The target was a translation initiation factor, possibly a single domain of it.

Target sequence: MKKKLISGFPSDIKESIELIEREAQKIVVTTEKRSYGKTVTLISGIEEEVAKGVLKNLKKKLGCGGTYKNGAIELQGDHRDKIKKILVEEGFKEENIEVE

Starting nanobody, numbered sequentially along the chain: EVQLVESGGGLVQAGGSLRLSCAASGFTFSPYLRTWYRQAPGKEREWVAAILSDGRTFYADSVKGRFTISRDNSKNTVYLQMNSLKPEDTAVYYCNVREMYRNELVEQYWGQGTQVTVSS

Backbone model:
């Protein structure tokens, strides 16, 4: 597959679109407290079709339950310390991944 | 093979309206950013409006409040509703679509363009 640049446009227009594109590429990893003191890890920003495969791999590598709902991957437990490495191993770029 | 076909251009008097369409087909990956651009004679191409796959929209200052970008996923089509048209909106309007995979740009595509001419 070939990556196409948006060259040939004025630099101001190109820089605007690049900012919009960076926002669209961002993957955000957070945690959320749930009932009975449980914690879940939420991963948002990965498109659903890709996210389903990612979820399967995460559950396998982390040994935890999880589901895809509300536009995000949800994993049982707090996995913030491991998520970035696993995603990078799957081919995501570290610069797109924000762990909060 | 990805194809983008713009339509809806034409000649309109100032103050009038036009609705542009960009019908798309053949994507291998995930379209995530759809953008309308325009190019007037003797000028550089400029972006006009953009819509993300999550529905967020963005507009150039020159068209804000007059133009509306929208999409119909069932038809894989993006629209540009252009109201209160001015002679300075005269340009060829181009549709652009960017695909991503694993949150990275992998391809982008351009339509052939549709002419919009706004007479005073």
């Amino acid at each position: 597959m070939k990556k196409k640049l948006i060259s040939g446009f004025p630099s101001d227009i190109k820089e605007s679109i690049e900012l919009i594109e960076r926002e669209a590429q961002k993957i955000v990893v957070t945690t959320e407290k749930r009932s009975y003191g449980k914690t879940v890890t939420l991963i948002s920003g990965i498109e659903e079709e890709v996210a389903k495969g990612v979820l399967k791999n995460l559950k396998k590598k982390l040994g935890c339950g999880g589901t895809y709902k509300n536009g995000a991957i949800e994993l049982q437990g707090d996995h913030r310390d491991k998520i970035k490495k696993i995603l990078v191993e799957e081919g995501f770029k570290e610069e797109n991944i924000e762990v909060e | 093979e990805v194809q983008l076909v713009e339509s809806g251009g034409g000649l309109v008097q100032a103050g009038g309206s036009l609705r542009l369409s960009c019908a798309a087909s053949g994507f291998t990956f995930s379209p995530y950013l759809r953008t309308w651009y325009r190019q007037a004679p003797g000028k550089e191409r400029e972006w006009v409006a953009a819509i993300l796959s999550d529905g967020r929209t963005f507009y150039a200052d020159s068209v804000k409040g007059r133009f509306t970008i929208s999409r119909d996923n069932s038809k894989n089509t993006v629209y540009l509703q252009m109201n209160s048209l001015k002679p300075e909106d005269t340009a060829v309007y181009y549709c652009n679509v960017r695909e991503m995979y694993r949150n990275e740009l992998v391809e982008q595509y351009w339509g052939q363009g549709t002419q919009v001419t706004v007479s005073s």

All structures and effects on binding described here came from computed models of the complex, and none was measured.

The first mutant changed the binder's Tyr32 to Glu, Leu33 to Lys and Asn103 to Arg, and showed far weaker predicted binding than the baseline, the best design so far. No reliable pose emerged. In CDR1, Tyr32 had hydrogen-bonded to the target's Glu21 and touched Ala24, while Leu33 lay against its Ile20. In CDR3, Asn103 had hydrogen-bonded to the target backbone at Gln25 and Gly45. Putting charges into these close contacts may have been costly, but the three effects could not be separated.

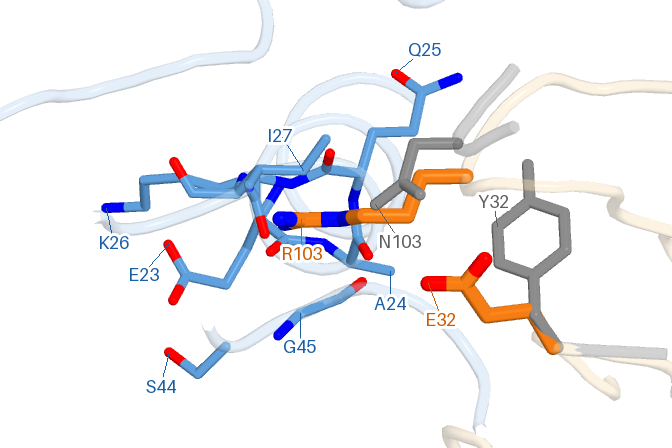
Asn103 to Arg and Tyr32 to Glu, overlaid on the baseline pose near the target's Ala24, Gln25 and Gly45, with old side chains gray, new ones orange and target residues blue. The close-ups each come from a single predicted structure, whose polar contacts are dashed; the text counts only contacts that most of the models share.

When Glu107 to Tyr was introduced into CDR3 of the baseline, predicted binding was greatly weakened. Glu107 had made no lasting contact with the target, and the mutant could not be placed with confidence, so the contacts offered no explanation.

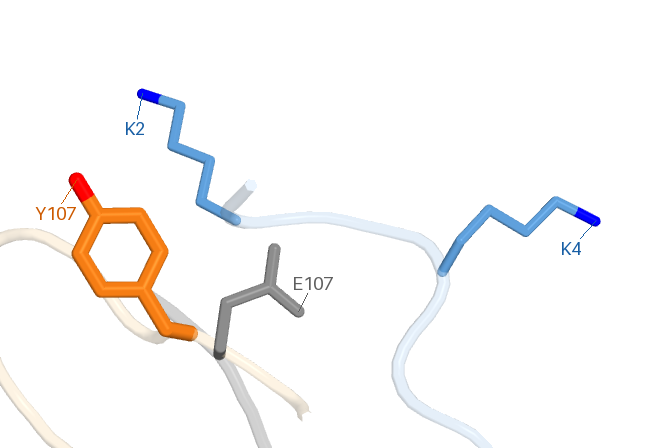
Glu107 to Tyr, with the target's Lys2 and Lys4.

Predicted affinity for the Arg102 to Leu mutant went down sharply, and the model found no convincing pose. This CDR3 arginine had formed a salt bridge with the target's Glu90, hydrogen-bonded to that residue's backbone and rested against Phe92. Leucine is hydrophobic enough to suit an aromatic neighbour, but it probably lacked the reach and the hydrogen-bond donors that this site used.

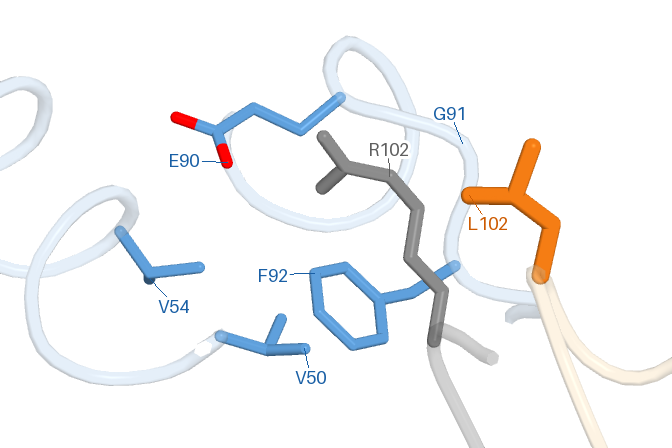
Arg102 to Leu, overlaid on the baseline pose beside the target's Val50, Glu90 and Phe92.

The CDR1 edit Phe29 to Leu compromised predicted affinity. Neither side chain touched the target consistently, yet the binder shifted. Its Met100 gained contact with the target's Gln25, while its Leu52 left the target's Ile20 and its Tyr101 left the target's Val50. Phe29 may have supported the shape of CDR1 from within, so that a smaller residue disturbed contacts some distance away.

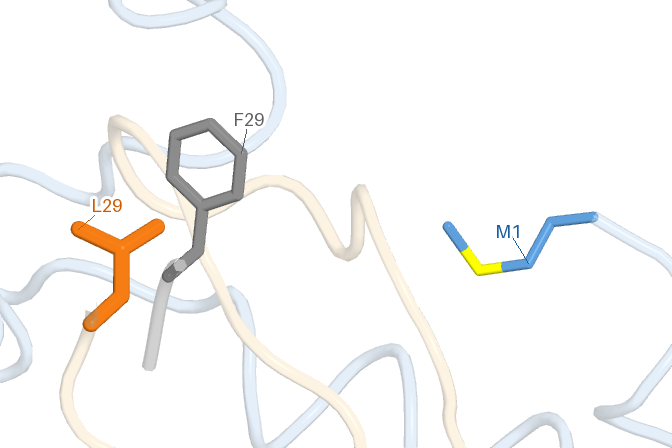
Phe29 to Leu, with the target's Met1.

The Leu52 to Trp mutant showed much reduced binding in the prediction, with no dependable pose. Leu52, in CDR2, had sat against Ile20 on a target helix. Tryptophan kept the hydrophobic character, but its large, rigid ring system may not have fitted so close to the helix.

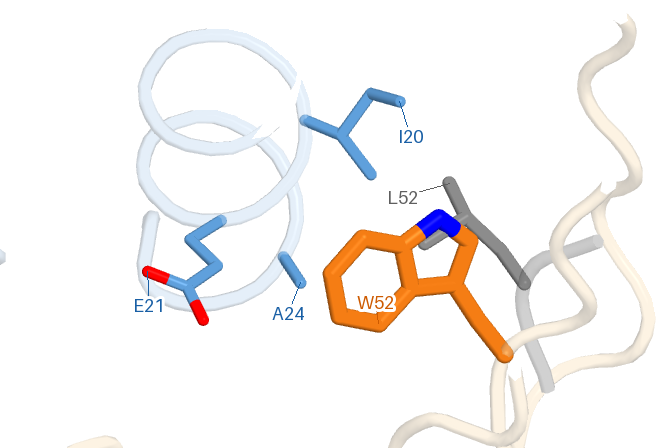
Leu52 to Trp, with the target's Ile20, Glu21 and Ala24.

With Tyr32 to Pro in the baseline, modelled binding was severely weakened and the binder's placement became uncertain. The edit removed the side chain that had met the target's Glu21 and Ala24. It also put a second proline directly after the binder's Pro31. Proline restricts the backbone and has no amide hydrogen, so a distorted CDR1 was a plausible cause.

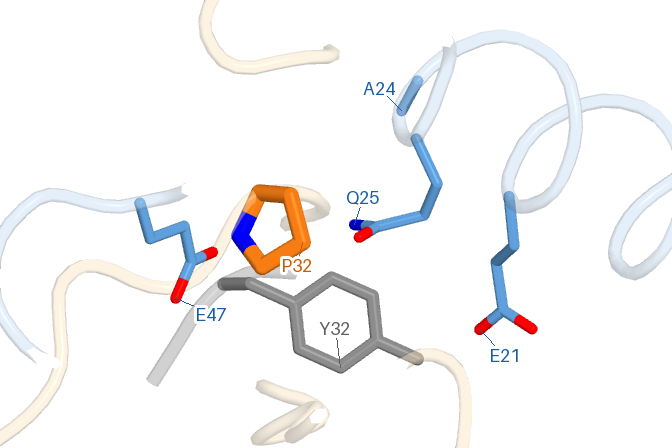
Tyr32 to Pro, with the target's Glu21, Ala24 and Glu47.

For the mutant combining Tyr32 to Phe, Arg102 to Asn and Glu104 to Asp, predicted affinity fell steeply. No trustworthy pose remained. Phe32 lacked the hydroxyl for bonding to the target's Glu21, and Asn102 was shorter and uncharged where arginine had reached the target's Glu90. The binder's Glu104 had formed a salt bridge with the target's Lys93 and a hydrogen bond with Asn96, and aspartate kept the charge on a shorter arm. Any of these changes could have contributed.

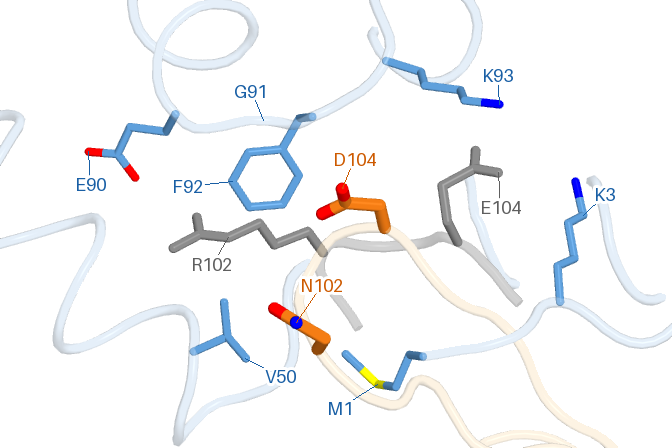
Glu104 to Asp and Arg102 to Asn, overlaid on the baseline pose near the target's Glu90, Phe92 and Lys93.

Together, Pro31 to Ile, Arg98 to Gly and Arg102 to Gly heavily compromised predicted affinity, leaving the complex poorly defined. Pro31 had no regular partner, but the two CDR3 arginines had formed salt bridges, Arg98 with the target's Glu21 and Arg102 with its Glu90. Glycines removed both bridges and the associated packing, and may also have made the loop too flexible.

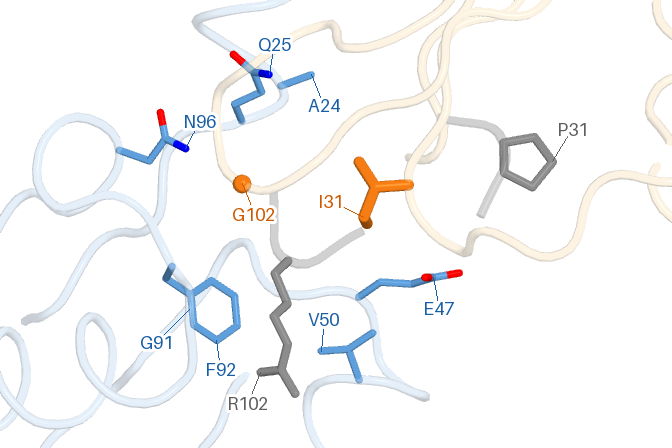
Arg102 to Gly and Pro31 to Ile, overlaid on the baseline pose near the target's Glu47, Val50 and Phe92.

The Met100 to Phe mutant showed improved predicted binding. In CDR3, methionine had only grazed the target's Ala24, whereas phenylalanine packed against both Ala24 and Gln25. Alanine's small side chain leaves room on a helix surface, and a flat ring probably covered that spot better. The pose also shifted, with the binder's Ala50 replacing its Leu52 against the target's Ile20. This mutant became the baseline.

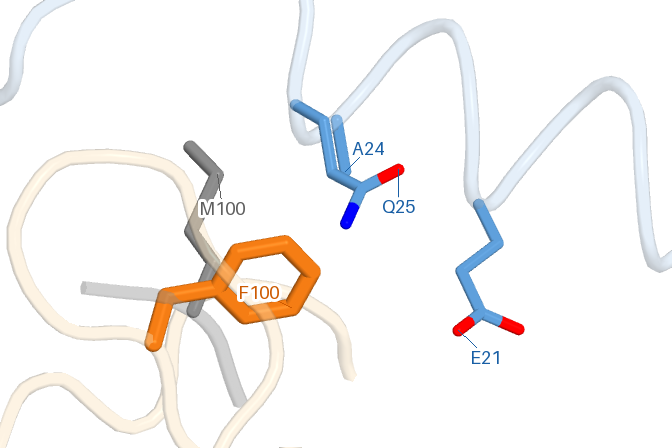
Met100 to Phe, with the target's Glu21, Ala24 and Gln25.

When Asn103 to Ile was introduced into this baseline, predicted binding dropped drastically and no credible pose was found. Asn103 had hydrogen-bonded to the target backbone at Gln25 and Gly45, packed against Gln25, Ile27 and Phe92, and used its own backbone to bond to Asn96. Isoleucine is similar in size, but its branched, nonpolar side chain would likely have left those target backbone groups without a partner.

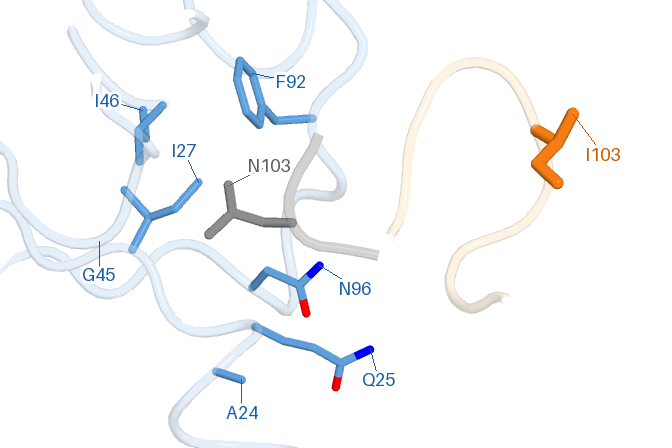
Asn103 to Ile, overlaid on the baseline pose among the target's Gln25, Ile27, Gly45 and Phe92.

Predicted affinity went far down for the mutant carrying Leu33 to Tyr, Ala50 to Tyr and Asn103 to Ser. Its pose was unresolved. Leu33 had been lying against the target's Ile20 and Glu21, and Ala50, in CDR2, against Ile20 as well. Two tyrosines might have crowded that helix face, while serine shortened the side chain that had bridged the target's Gln25 and Gly45.

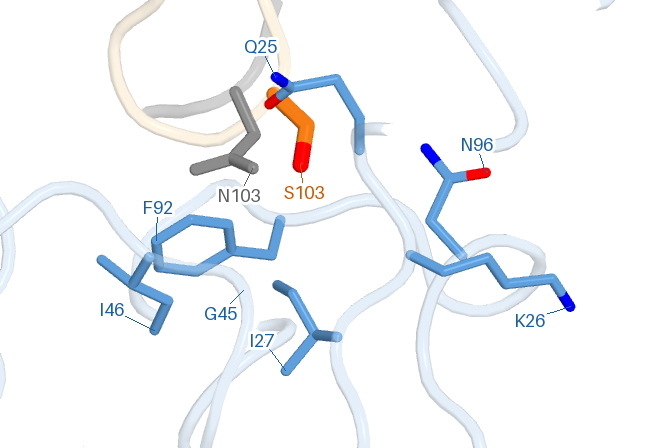
Asn103 to Ser, with the target's Gln25, Ile27, Gly45 and Phe92.

Asn103 to Ser on its own also cost a great deal of predicted affinity, again without a reliable pose. The serine was therefore enough to cause a large loss, and the effect of the two tyrosines remained unknown. Polarity alone seemed insufficient here, since a short hydroxyl side chain probably could not span the two stretches of target backbone as the amide had.

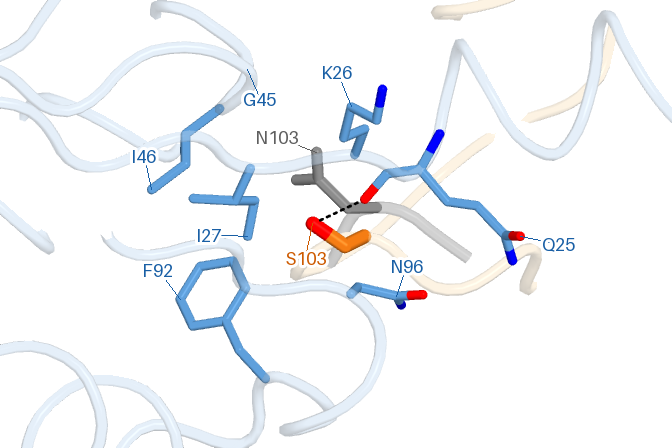
Asn103 to Ser, with the target's Gln25, Gly45 and Asn96.

The mutant with Ser30 to Asp, Leu33 to His and Ala50 to Val showed greatly reduced predicted binding and could not be positioned reliably. Ser30, in CDR1, had hydrogen-bonded to the target's Glu47, so aspartate risked repulsion between two acids. Histidine brought a polar ring and valine extra bulk to positions that had touched the target's Ile20. No single edit could be blamed.

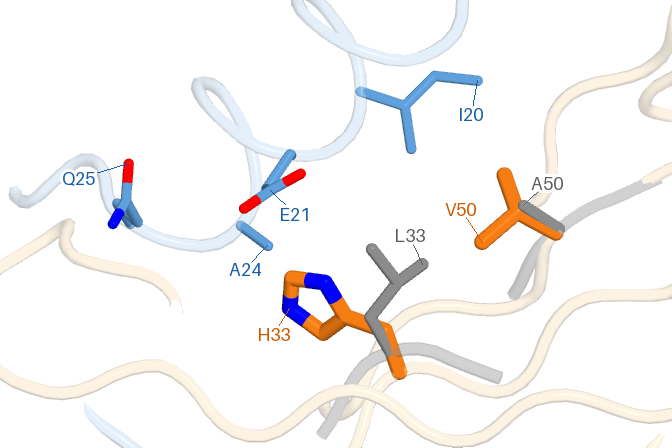
Leu33 to His and Ala50 to Val, overlaid on the baseline pose beside the target's Ile20, Glu21 and Ala24.

When Arg102 to Gly was introduced alone, modelled binding was much weaker and no firm pose emerged. In this baseline Arg102 had no salt bridge, but it still hydrogen-bonded to the backbone of the target's Glu90 and lay along Gly91 and Phe92. Taken with the leucine result, this suggested that arginine's length and hydrogen-bonding tip mattered even without a charge pair.

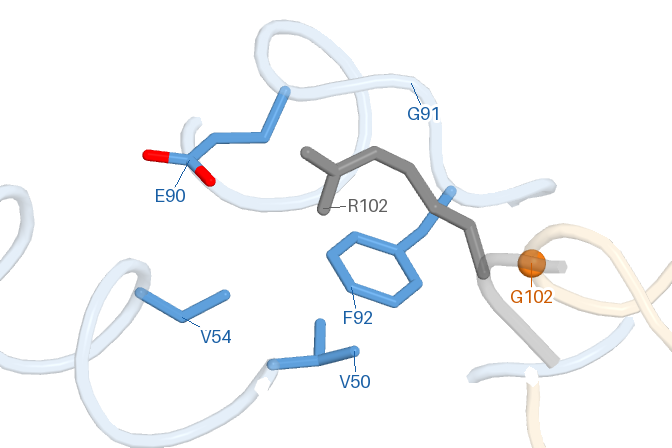
Arg102 to Gly, overlaid on the baseline pose beside the target's Glu90, Gly91 and Phe92.

Predicted affinity for the combination of Leu33 to Trp, Arg56 to Tyr and Arg102 to Thr fell markedly, and the binding mode was left uncertain. Tryptophan added bulk where Leu33 had met the target's Ile20 and Glu21. Tyrosine could not reproduce the salt bridge from Arg56, in CDR2, to the target's Glu23. Threonine was probably too short to reach the target's Glu90 backbone. Their individual costs were not resolved.

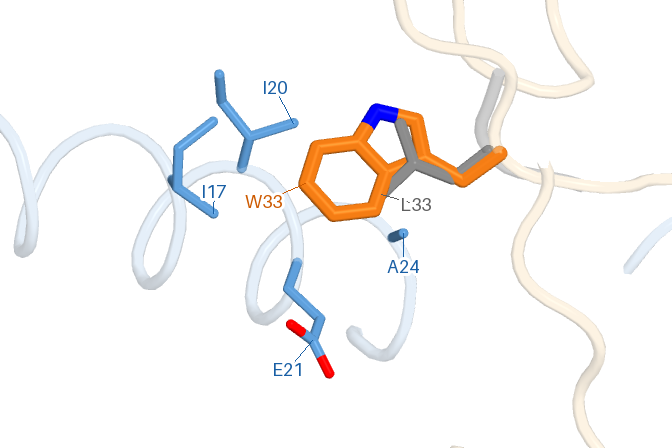
Leu33 to Trp, overlaid on the baseline pose beside the target's Ile17, Ile20 and Glu21.

The edits Leu33 to Lys, Arg98 to Phe and Phe100 to Tyr together badly compromised predicted affinity, with no convincing pose. Lysine put a charge at a position that had packed against the target's Ile20, and Phe98 gave up the salt bridge to its Glu21. Tyr100 added only a hydroxyl to the ring over the target's Ala24 and Gln25, and whether that would be tolerated alone stayed open.

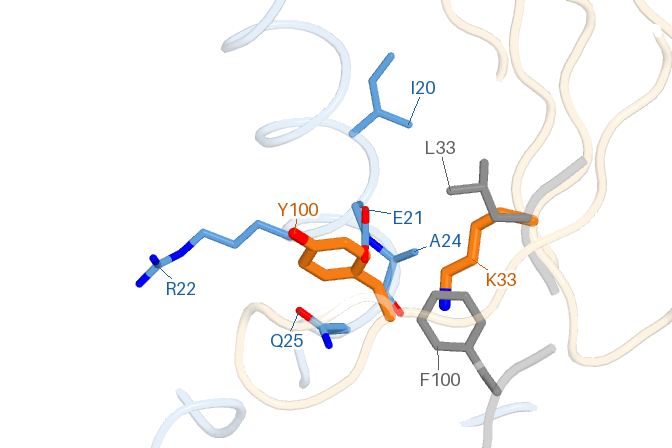
Phe100 to Tyr and Leu33 to Lys, overlaid on the baseline pose near the target's Ile20, Ala24 and Gln25.

The mutant with Pro31 to Met, Tyr32 to Thr and Phe58 to Tyr showed improved predicted binding. Met31 packed against the target's Glu47, where proline had made no lasting contact. Thr32 gave up the tyrosine's packing on the target's Ala24 and Glu47, and Tyr58, in CDR2, stayed against Ile20 as phenylalanine had. The binder shifted, so that Ser30 hydrogen-bonded to the target's Glu49, the Arg102 backbone bonded to the target's Glu47, and Ala50 left the target's Ile20. A reshaped CDR1 may have allowed this seating, though no one edit could be credited. Tyr32 was evidently dispensable in this combination, and all three edits entered the baseline.

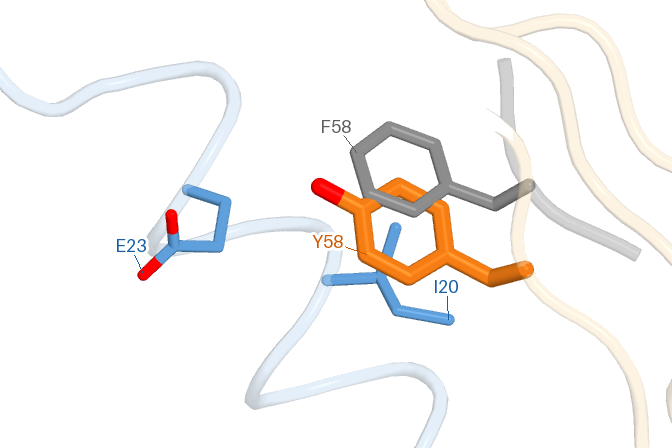
Phe58 to Tyr, with the target's Ile20 and Glu23.

When Asn103 to Ser was introduced into the updated baseline, predicted binding was strongly weakened. This time a pose could be examined. Ser103 still hydrogen-bonded to the target's Gln25 and Asn96 and packed against both and Ile27, but it lost the bond to the Gly45 backbone and the contact with Phe92. The binder's neighbouring Glu104 also lost its hydrogen bond to the target's Asn96. This supported the idea that serine could hold only part of the site that asparagine spanned.

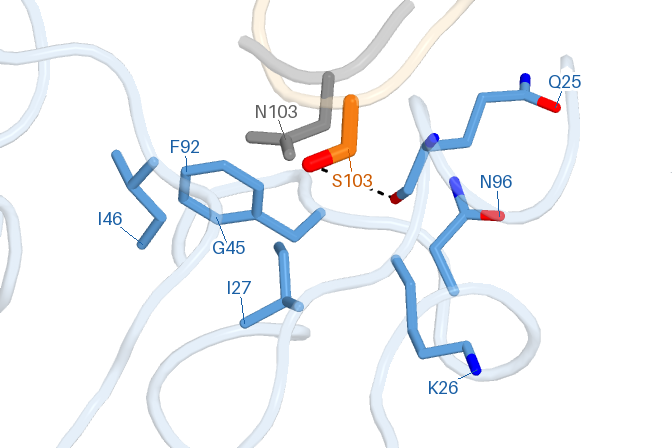
Asn103 to Ser, with the target's Gln25, Ile27, Gly45, Phe92 and Asn96.

The best design overall carried Pro31 to Met, Tyr32 to Thr, Phe58 to Tyr and Met100 to Phe. It was predicted to bind far better than the starting nanobody, although its modelled interface was only moderately confident.

Final sequence: EVQLVESGGGLVQAGGSLRLSCAASGFTFSMTLRTWYRQAPGKEREWVAAILSDGRTYYADSVKGRFTISRDNSKNTVYLQMNSLKPEDTAVYYCNVREFYRNELVEQYWGQGTQVTVSS

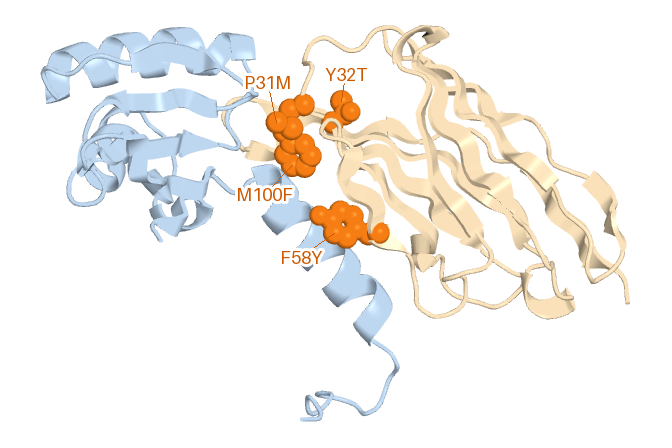
The whole final complex, with the target pale blue, the binder pale orange and the side chains that differ from the start as orange spheres.

The predictions favored a binder that covered the target helix from Ile13 to Gln25 with nonpolar and aromatic side chains. The binder's framework Trp47 lay across the target's Ile13, Ser16, Ile17 and Ile20, with Leu33 and Tyr58 also on Ile20 and Leu52 on Ala24. Phenylalanine at binder position 100, over the target's Ala24 and Gln25, was the one edit that helped in isolation. The binder's Arg56 and Arg98 paired with the helix's Glu23 and Glu21, though neither was tested alone.

The clearest preferences lay in CDR3. Position 103 favored asparagine, whose amide linked the target backbone at Gln25 and Gly45, and position 102 favored a long hydrogen-bond donor reaching past the target's Phe92 to the Glu90 backbone. Beside them, the binder's Tyr101 covered the target's Val50 and its Glu104 paired with the target's Lys93. CDR1 had room for change, with Met31 and Thr32 accepted as part of a combination.

The predictions argued against shortening binder residues 102 and 103 or making them nonpolar, and against tryptophan at 52 or proline at 32. Charged or bulky residues at 33 appeared only in combinations, all of which fared poorly. The models also favored keeping the binder's Phe29 and Glu107, so a residue with no lasting target contact was not necessarily free to change.